Client: The target is an NTP transferase domain-containing protein from Thermococcus sp., and the design is a 77-residue minibinder.

Target sequence: MAMPKTAVILAAGLGTRMGGKPKGLLKVAGREILYRTMTLLQRNGVERFVIVTNERYAPLYREFLERHGFTAELVINPEPEKGNGHSLHLAKGTVSGKFVLVMSDHVYS

Starting binder: MEDKILEVDIDIEENNVTVKEIIKIGKGPELTEEIDIPLDELGEYMDRMEKIAEKYGLPPIFIFDNDSLEKLKKSLN

The predicted pose of the binder on its target:
């Protein structure tokens, strides 16, 4: 089965004890977790990214995308405390058919 | 070298979820397994898959259909 062409990345959760920095932008061995995820997905056929984030983190994700030359649609969840289900609901209008779902705060090593 | 990918294709019908786990290593044959789980166990299943993928360095790629989003929303925290 071919990989869906669209991936939704849930990235609206607020960090704790790390100064509010998003976990997906933390580096493991010199590279952001999300960079590793996005490049893997691109190599395997994903063409379009939707990142659901919050107002505090949106500028950080924009800088990350620009620095690495990624293109992604940012969707702002104004109520991140409502959890990942709400974030996914906000992305509903941006996808059709099959899509990849990734939570940005999961670490792969 | 070649990418190792764990695809987890999730098909939600009523209160039953059919999960197709597909391991792809490069261009070789795919290893596939299929199970059924109750919808209310989907969240715990996804958490378990993330932990397994972390342990073995095999990141899970969950695949859903947009038609399932309302039921999936209820299964996430």
């Amino acid at each position: 089965m071919a990989m869906p062409k669209t991936a939704v990345i849930l990235a609206a959760g607020l960090g704790t004890r790390m100064g509010g920095k998003p976990k997906g932008l933390l580096k493991v061995a010199g590279r952001e977790i999300l960079y590793r995820t996005m490049t893997l997905l691109q190599r395997n056929g994903v063409e379009r990214f939707v990142i659901v984030t919050n107002e505090r983190y949106a500028p950080l994700y924009r800088e990350f995308l620009e620095r690495h030359g990624f293109t992604a649609e940012l969707v702002i969840n104004p109520e991140p405390e409502k959890g990942n289900g709400h974030s996914l609901h906000l992305a509903k209008g941006t996808v059709s058919g099959k899509f990849v779902l990734v939570m940005s705060d999961h670490v792969y090593s | 070298m070649e990418d190792k990918i764990l695809e987890v294709d999730i098909d939600i019908e009523e209160n039953n979820v059919t999960v197709k786990e597909i391991i792809k290593i490069g261009k070789g044959p795919e290893l596939t397994e299929e199970i059924d789980i109750p919808l209310d166990e989907l969240g715990e299943y996804m958490d378990r898959m993330e932990k397994i993928a972390e342990k073995y360095g095999l990141p899970p790629i969950f695949i859903f259909d947009n038609d399932s989003l309302e039921k999936l929303k209820k299964s996430l925290n």

How does it sit?

Consultant: All structures and outcomes here are computed, not measured. The binder's fourth strand pairs with a target strand, Phe62 and Phe64 making backbone hydrogen bonds to the target's Leu101 and Phe99. Its second helix lies along the target helix bearing Leu88 and Lys92, and its Asp3 reaches the target's Arg43 and Asn44.

Client: Explain what Pro60→Leu does to binding.

Consultant: It is predicted to enhance binding. On the binder's fourth strand, proline rests against the target's Tyr108, whereas leucine meets His106. Binder Leu58 gains a backbone hydrogen bond to that histidine, though binder Asp9 loses its salt bridge to the target's Lys98. Leucine may help by offering a larger nonpolar surface and a freer backbone. This mutant becomes the parent sequence.

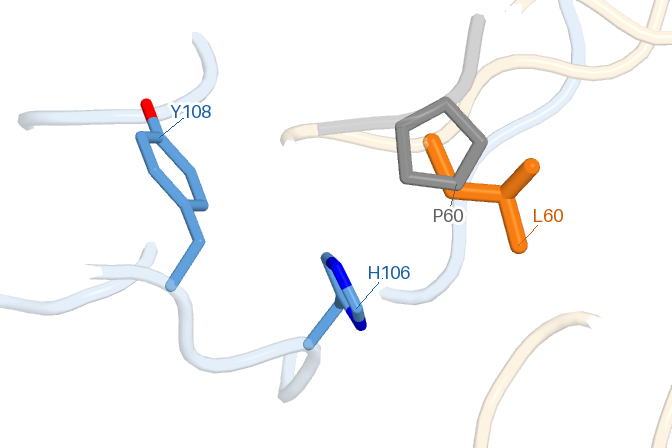
Pro60→Leu beside target His106 and Tyr108, with the old side chain gray, the new one orange and target residues blue. Here and below, any dashes link polar atoms that lie close in one sampled model; the discussion ignores those that don't recur across predictions.

Client: Is this binder improved by Ile61→Thr?

Consultant: It appears not; the prediction hardly changes. Threonine keeps this strand position's contacts with the target's Val100 and Val102 but loses Met3. Its branched shape may preserve enough packing. The parent sequence stays.

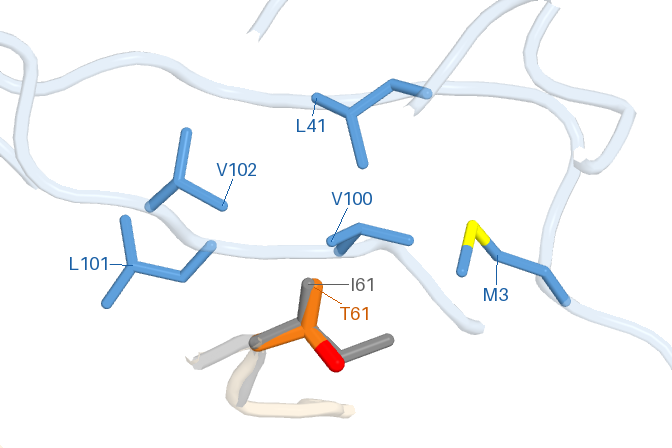
Ile61→Thr with target Met3, Val100 and Val102.

Client: Does Leu60→Gln render the binder less effective?

Consultant: Yes, it is predicted to bind less well. Glutamine finds no lasting partner where leucine lies against the target's His106, and binder Leu58 loses its hydrogen bond there. Glutamine frees the backbone from proline's constraint too, so leucine's advantage probably involves its nonpolar side chain. Leucine stays.

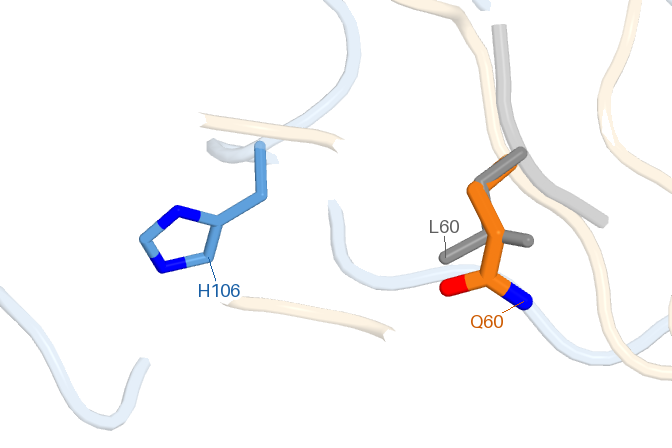
Leu60→Gln beside target His106.

Client: Does Ala53→Glu reduce affinity?

Consultant: Yes, predicted affinity decreases. Alanine, in the binder's first helix, only grazes the target's His106. Glutamate makes no stable contact, and binder Leu58 and Leu60 both lose their hold on that histidine. A longer, charged side chain may disturb this corner, so alanine remains.

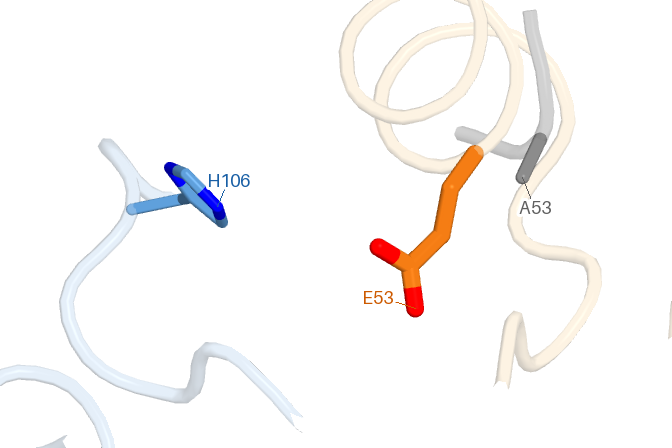
Ala53→Glu near target His106.

Client: Does Ile63→Thr make the binder stickier?

Consultant: No, it is modelled as far less sticky. Isoleucine, on the pairing strand, nestles against the target's Pro4 and Lys98. Threonine keeps Pro4 but trades Lys98 for Val100, while binder Glu50 loses a hydrogen bond to the target's His106. This site seems to need more nonpolar bulk than threonine supplies, and the mutation is left out.

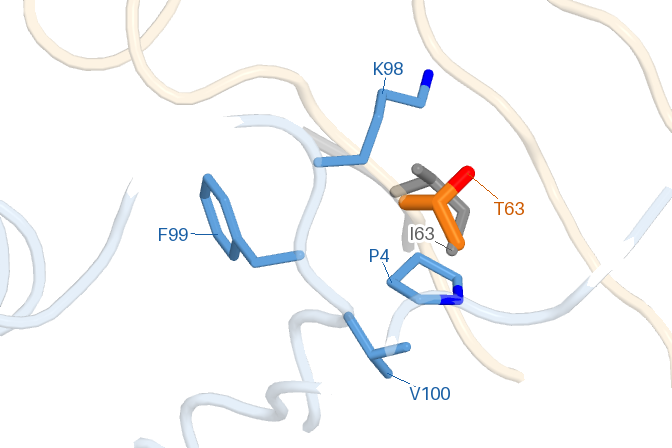
Ile63→Thr among target Pro4, Lys98 and Val100.

Client: I'm tempted to drop Asn66→Ser from the panel. Would that mean missing a better binder?

Consultant: Yes, keep it; it is predicted to bind better. Both residues, at the start of the binder's second helix, touch the target's Val95 and Ser96 and pair backbone to backbone with Gly97. Serine adds a further hydrogen bond to Gly97's backbone, a plausible source of the gain. It joins Leu60 in the parent sequence.

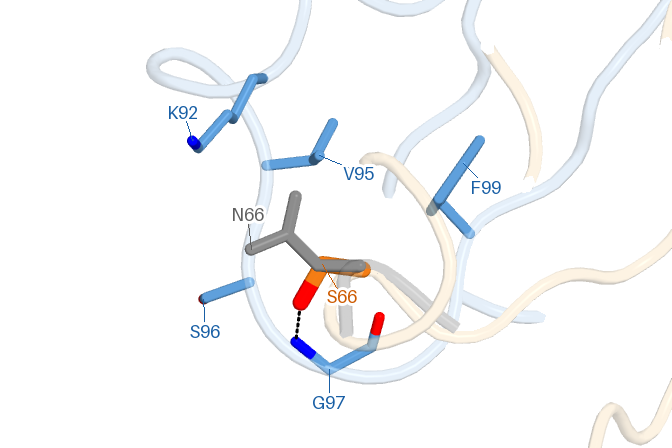
Asn66→Ser beside target Val95, Ser96 and Gly97.

Client: What does Glu54→Thr do to binding?

Consultant: It leaves predicted binding unchanged. Either side chain on the binder's first helix merely brushes the target's His106 and Val107, so the charge probably contributes little. Glutamate stays.

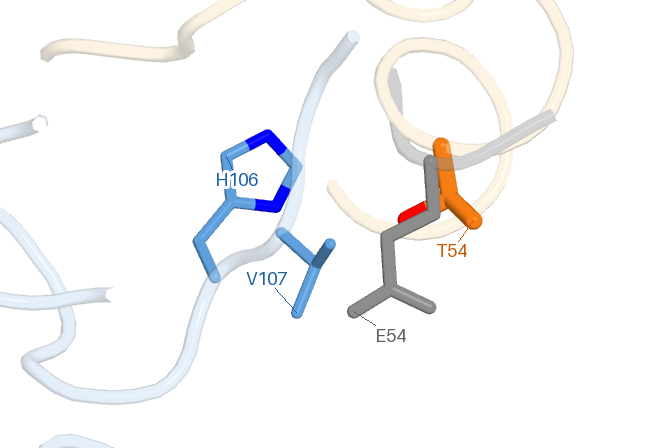
Glu54→Thr near target His106 and Val107.

Client: Is the binder improved by Phe64→Val?

Consultant: It appears so in the prediction. Valine keeps the backbone bond to the target's Phe99 and the packing against Phe99 and Leu101. Binder Leu72 and Leu76 now reach the target's Leu88, and binder Lys73 hydrogen-bonds to His89. Valine suits strands, and its smaller size may let the second helix settle closer. Some contacts go, including binder Leu60's with the target's His106, but this becomes the parent sequence.

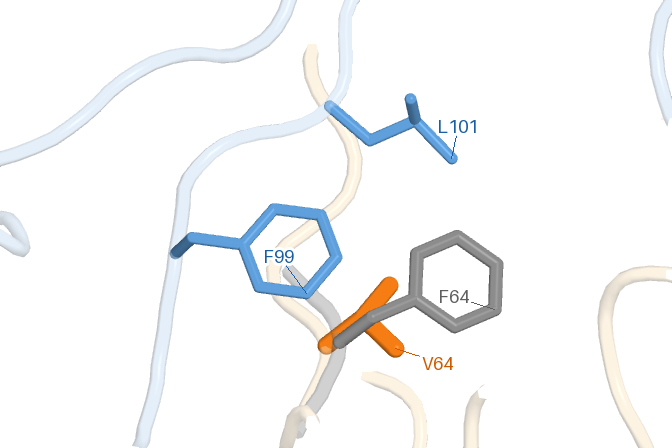
Phe64→Val against target Phe99 and Leu101.

Client: Does Glu50→Gly make the binder less effective?

Consultant: No, it is expected to bind equally well. In this parent, the first-helix glutamate hydrogen-bonds to the target's Ser104. Glycine gives that up and scarcely reaches the target's His106, while binder Leu60 regains contact with it. The bond seems dispensable or compensated, and the parent sequence is unchanged.

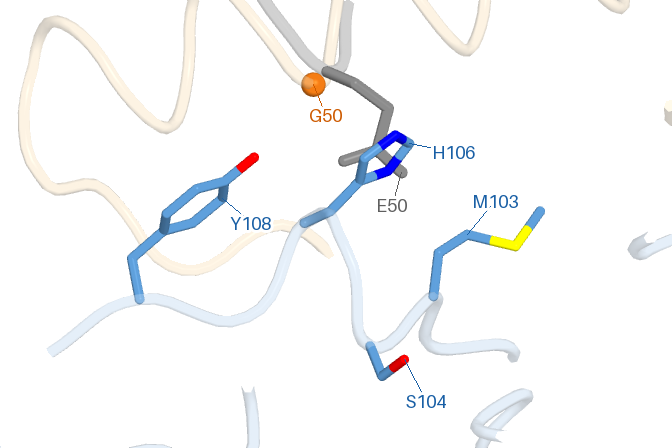
Glu50→Gly near target Ser104 and His106.

Client: Does Gly43→Lys lower affinity?

Consultant: No, computed affinity seems steady. Neither residue engages the target from this spot in the binder's first helix. The binder's tail loses contacts with the target's Asn84 and Leu88, at no apparent cost. Glycine stays.

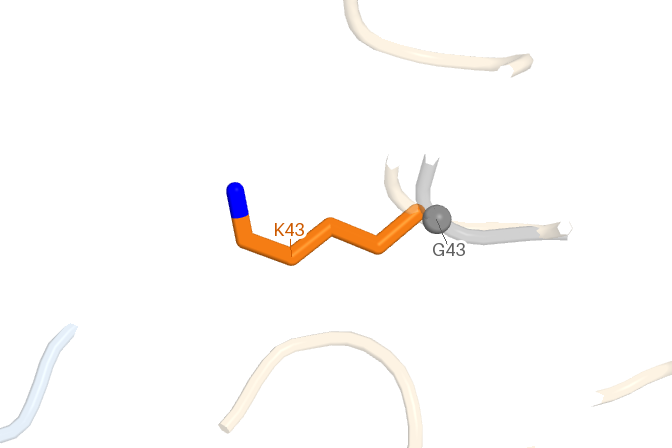
Gly43→Lys, with no target residue close enough to show.

Client: Does Asp3→Ile make it stickier?

Consultant: No, it is predicted to be much less sticky. In the binder's opening loop, aspartate lies against the target's Leu40, forms a salt bridge with Arg43 and hydrogen-bonds to Asn44. Isoleucine cannot make those polar bonds and keeps no regular contact, and binder Pro59 also leaves Leu40. Aspartate looks like an anchor for this end and is retained.

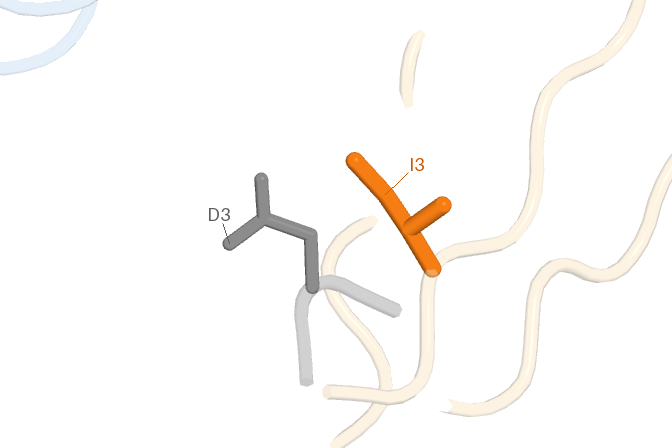
Asp3→Ile, with the old binder overlaid on the new pose and no target residue near enough to draw.

Client: Would dropping Glu30→Lys from the panel mean missing a better binder?

Consultant: No, it binds about the same in the model. This binder loop position has no consistent target contact with either charge, which probably explains the indifference. The parent sequence stands.

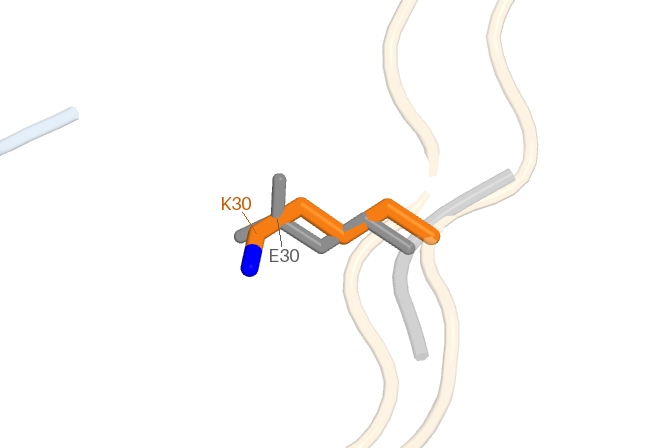
Glu30→Lys, with no target residue in range.

Client: Explain what Pro59→Trp does.

Consultant: Predicted binding is essentially unchanged. Proline, just before the binder's pairing strand, touches the target's Leu40. Tryptophan also spreads over Arg36, Thr37, Val107 and Tyr108, while binder Leu76 loses the target's Met103. The contacts don't explain why the wider footprint brings no gain. Proline stays.

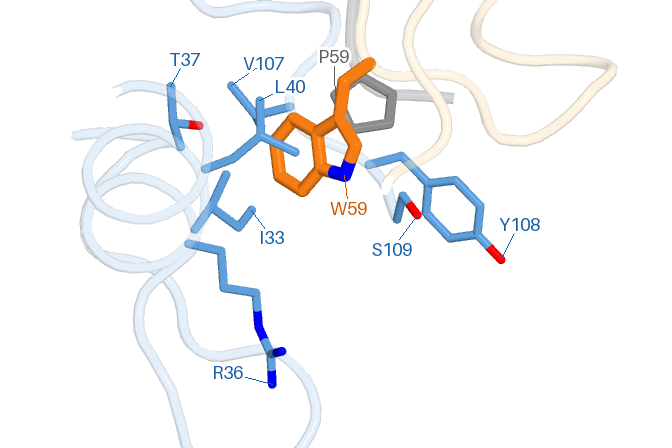
Pro59→Trp among target Arg36, Thr37, Leu40, Val107 and Tyr108.

Client: Is Glu50→Gln an improvement?

Consultant: It appears not; predicted binding holds level. Glutamine swaps the hydrogen bond to the target's Ser104 for one to Asp105 and leans on His106. Together with the glycine mutant, this suggests that no particular bond is needed here. It isn't carried forward.

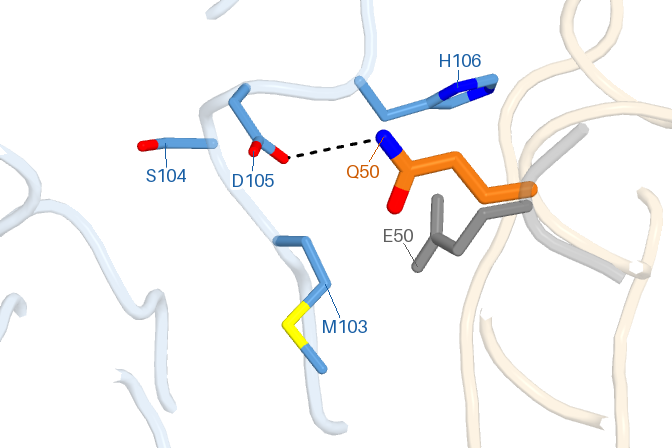
Glu50→Gln beside target Ser104, Asp105 and His106.

Client: Does Glu54→Gln render the binder less effective?

Consultant: No, equally effective by prediction. Glutamine sits more fully against the target's His106 than glutamate does, but as with threonine, the choice at this peripheral position seems to matter little. The parent sequence keeps glutamate.

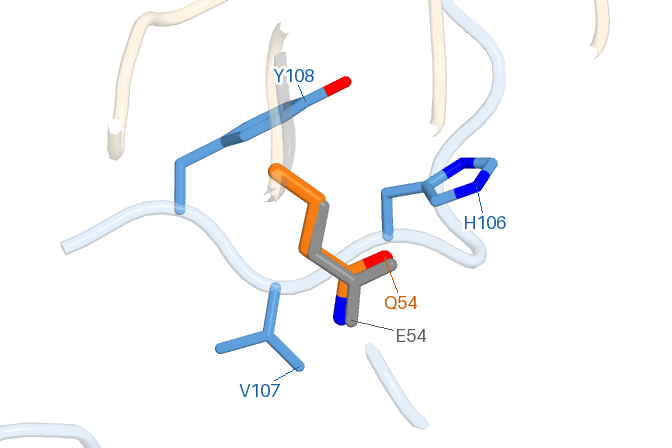
Glu54→Gln near target His106.

Client: Does Leu69→Lys reduce affinity?

Consultant: Yes, predicted affinity falls sharply. Leucine on the binder's second helix fits among the target's Leu88, Lys92 and Phe99. Lysine holds none of them, the binder shifts, and its Asp3 loses the target's Leu40, Arg43 and Asn44. New contacts with the target's Leu101 don't compensate. A positive charge is probably unwelcome in a nonpolar site next to another lysine, so leucine remains.

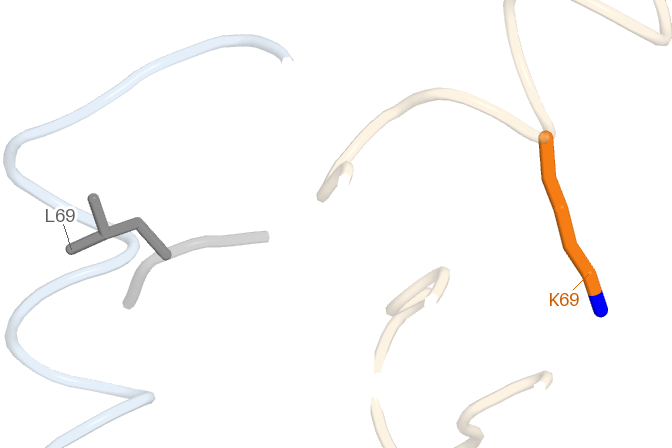
Leu69→Lys, with the old binder overlaid on the new pose and no target residue near enough to draw.

Client: Does Pro59→Phe make the binder stickier?

Consultant: No, about equally sticky in the model. The ring keeps proline's contact with the target's Leu40 and adds Thr37, Leu41 and Val102. As with tryptophan, the site accepts an aromatic side chain without evident reward. Proline stays.

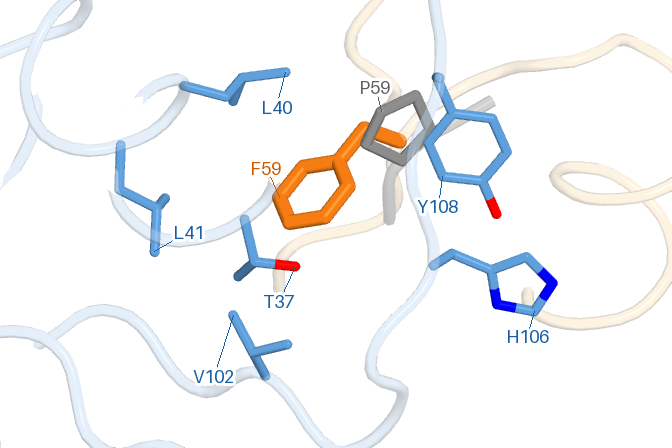
Pro59→Phe among target Thr37, Leu40, Leu41 and Val102.

Client: Suppose I drop Ile61→Val. Would I miss a better binder?

Consultant: No, it is expected to bind about the same. Valine keeps the target's Val100 and exchanges Met3 for Val102, while binder Ile5 picks up Met3. Like threonine, it suggests that a smaller branched residue suffices here. The parent sequence is unchanged.

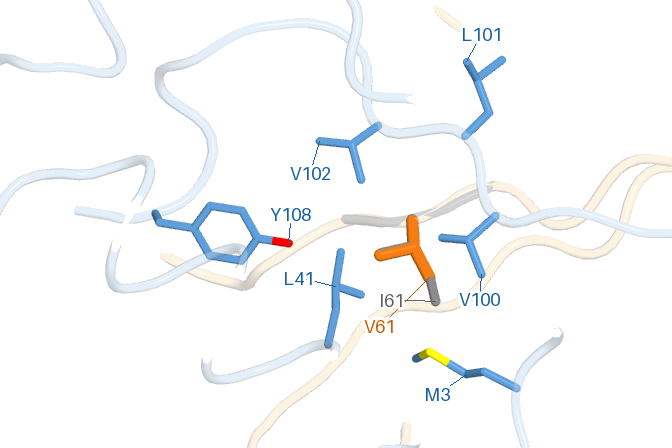
Ile61→Val with target Met3, Val100 and Val102.

Client: What does Ser66→Asp do to binding?

Consultant: It leaves predicted binding where it is. Aspartate keeps serine's contacts with the target's Val95, Ser96 and Gly97, including the added hydrogen bond that the parent with asparagine lacks. That supports the idea that this bond matters more than which residue makes it. Serine stays.

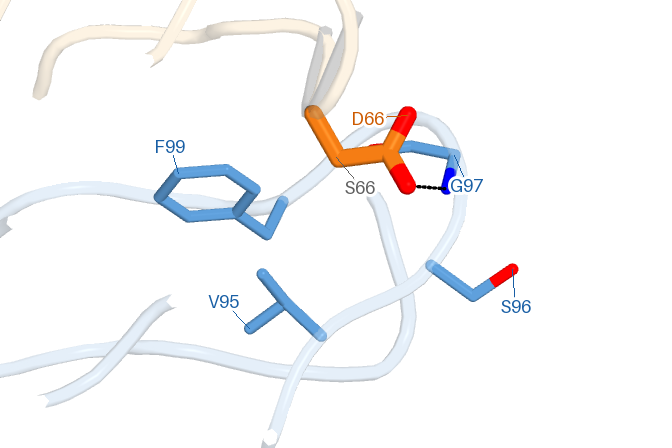
Ser66→Asp beside target Val95, Ser96 and Gly97.

Client: Which design is best overall?

Consultant: The one with Pro60→Leu/Phe64→Val/Asn66→Ser. It is predicted to bind far better than the starting design, and its interface is modelled with confidence.

Final binder: MEDKILEVDIDIEENNVTVKEIIKIGKGPELTEEIDIPLDELGEYMDRMEKIAEKYGLPLIFIVDSDSLEKLKKSLN

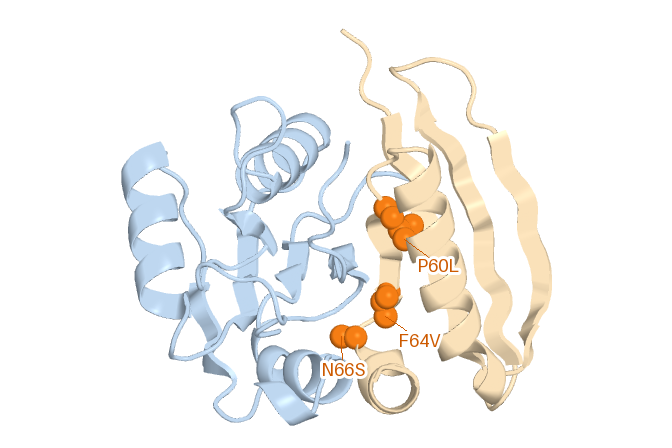
The final complex, with the target pale blue, the binder pale orange and side chains that differ from the start as orange spheres.

Client: So what does this target want from a binder?

Consultant: The predictions favor a strand paired with the target's Phe99 and Leu101, with a helix packed alongside. Three binder side chains appear to carry the interface: Asp3, bonding to the target's Arg43 and Asn44; Ile63, giving nonpolar bulk against Pro4 and Lys98; and Leu69, seated among Leu88, Lys92 and Phe99.

They also favor compact valine over phenylalanine at binder position 64, and serine or aspartate at 66 to bond with the target's Gly97 backbone. Leucine is preferred at 60, although its contact with the target's His106 does not persist in the final design. Position 61 accepts isoleucine, valine or threonine, and the mutations tried at 30, 43, 50, 54 and 59 make little difference.

The predictions argue against a nonpolar replacement for Asp3, a polar residue at 60 or 63, a positive charge at 69 and a long acidic side chain at 53.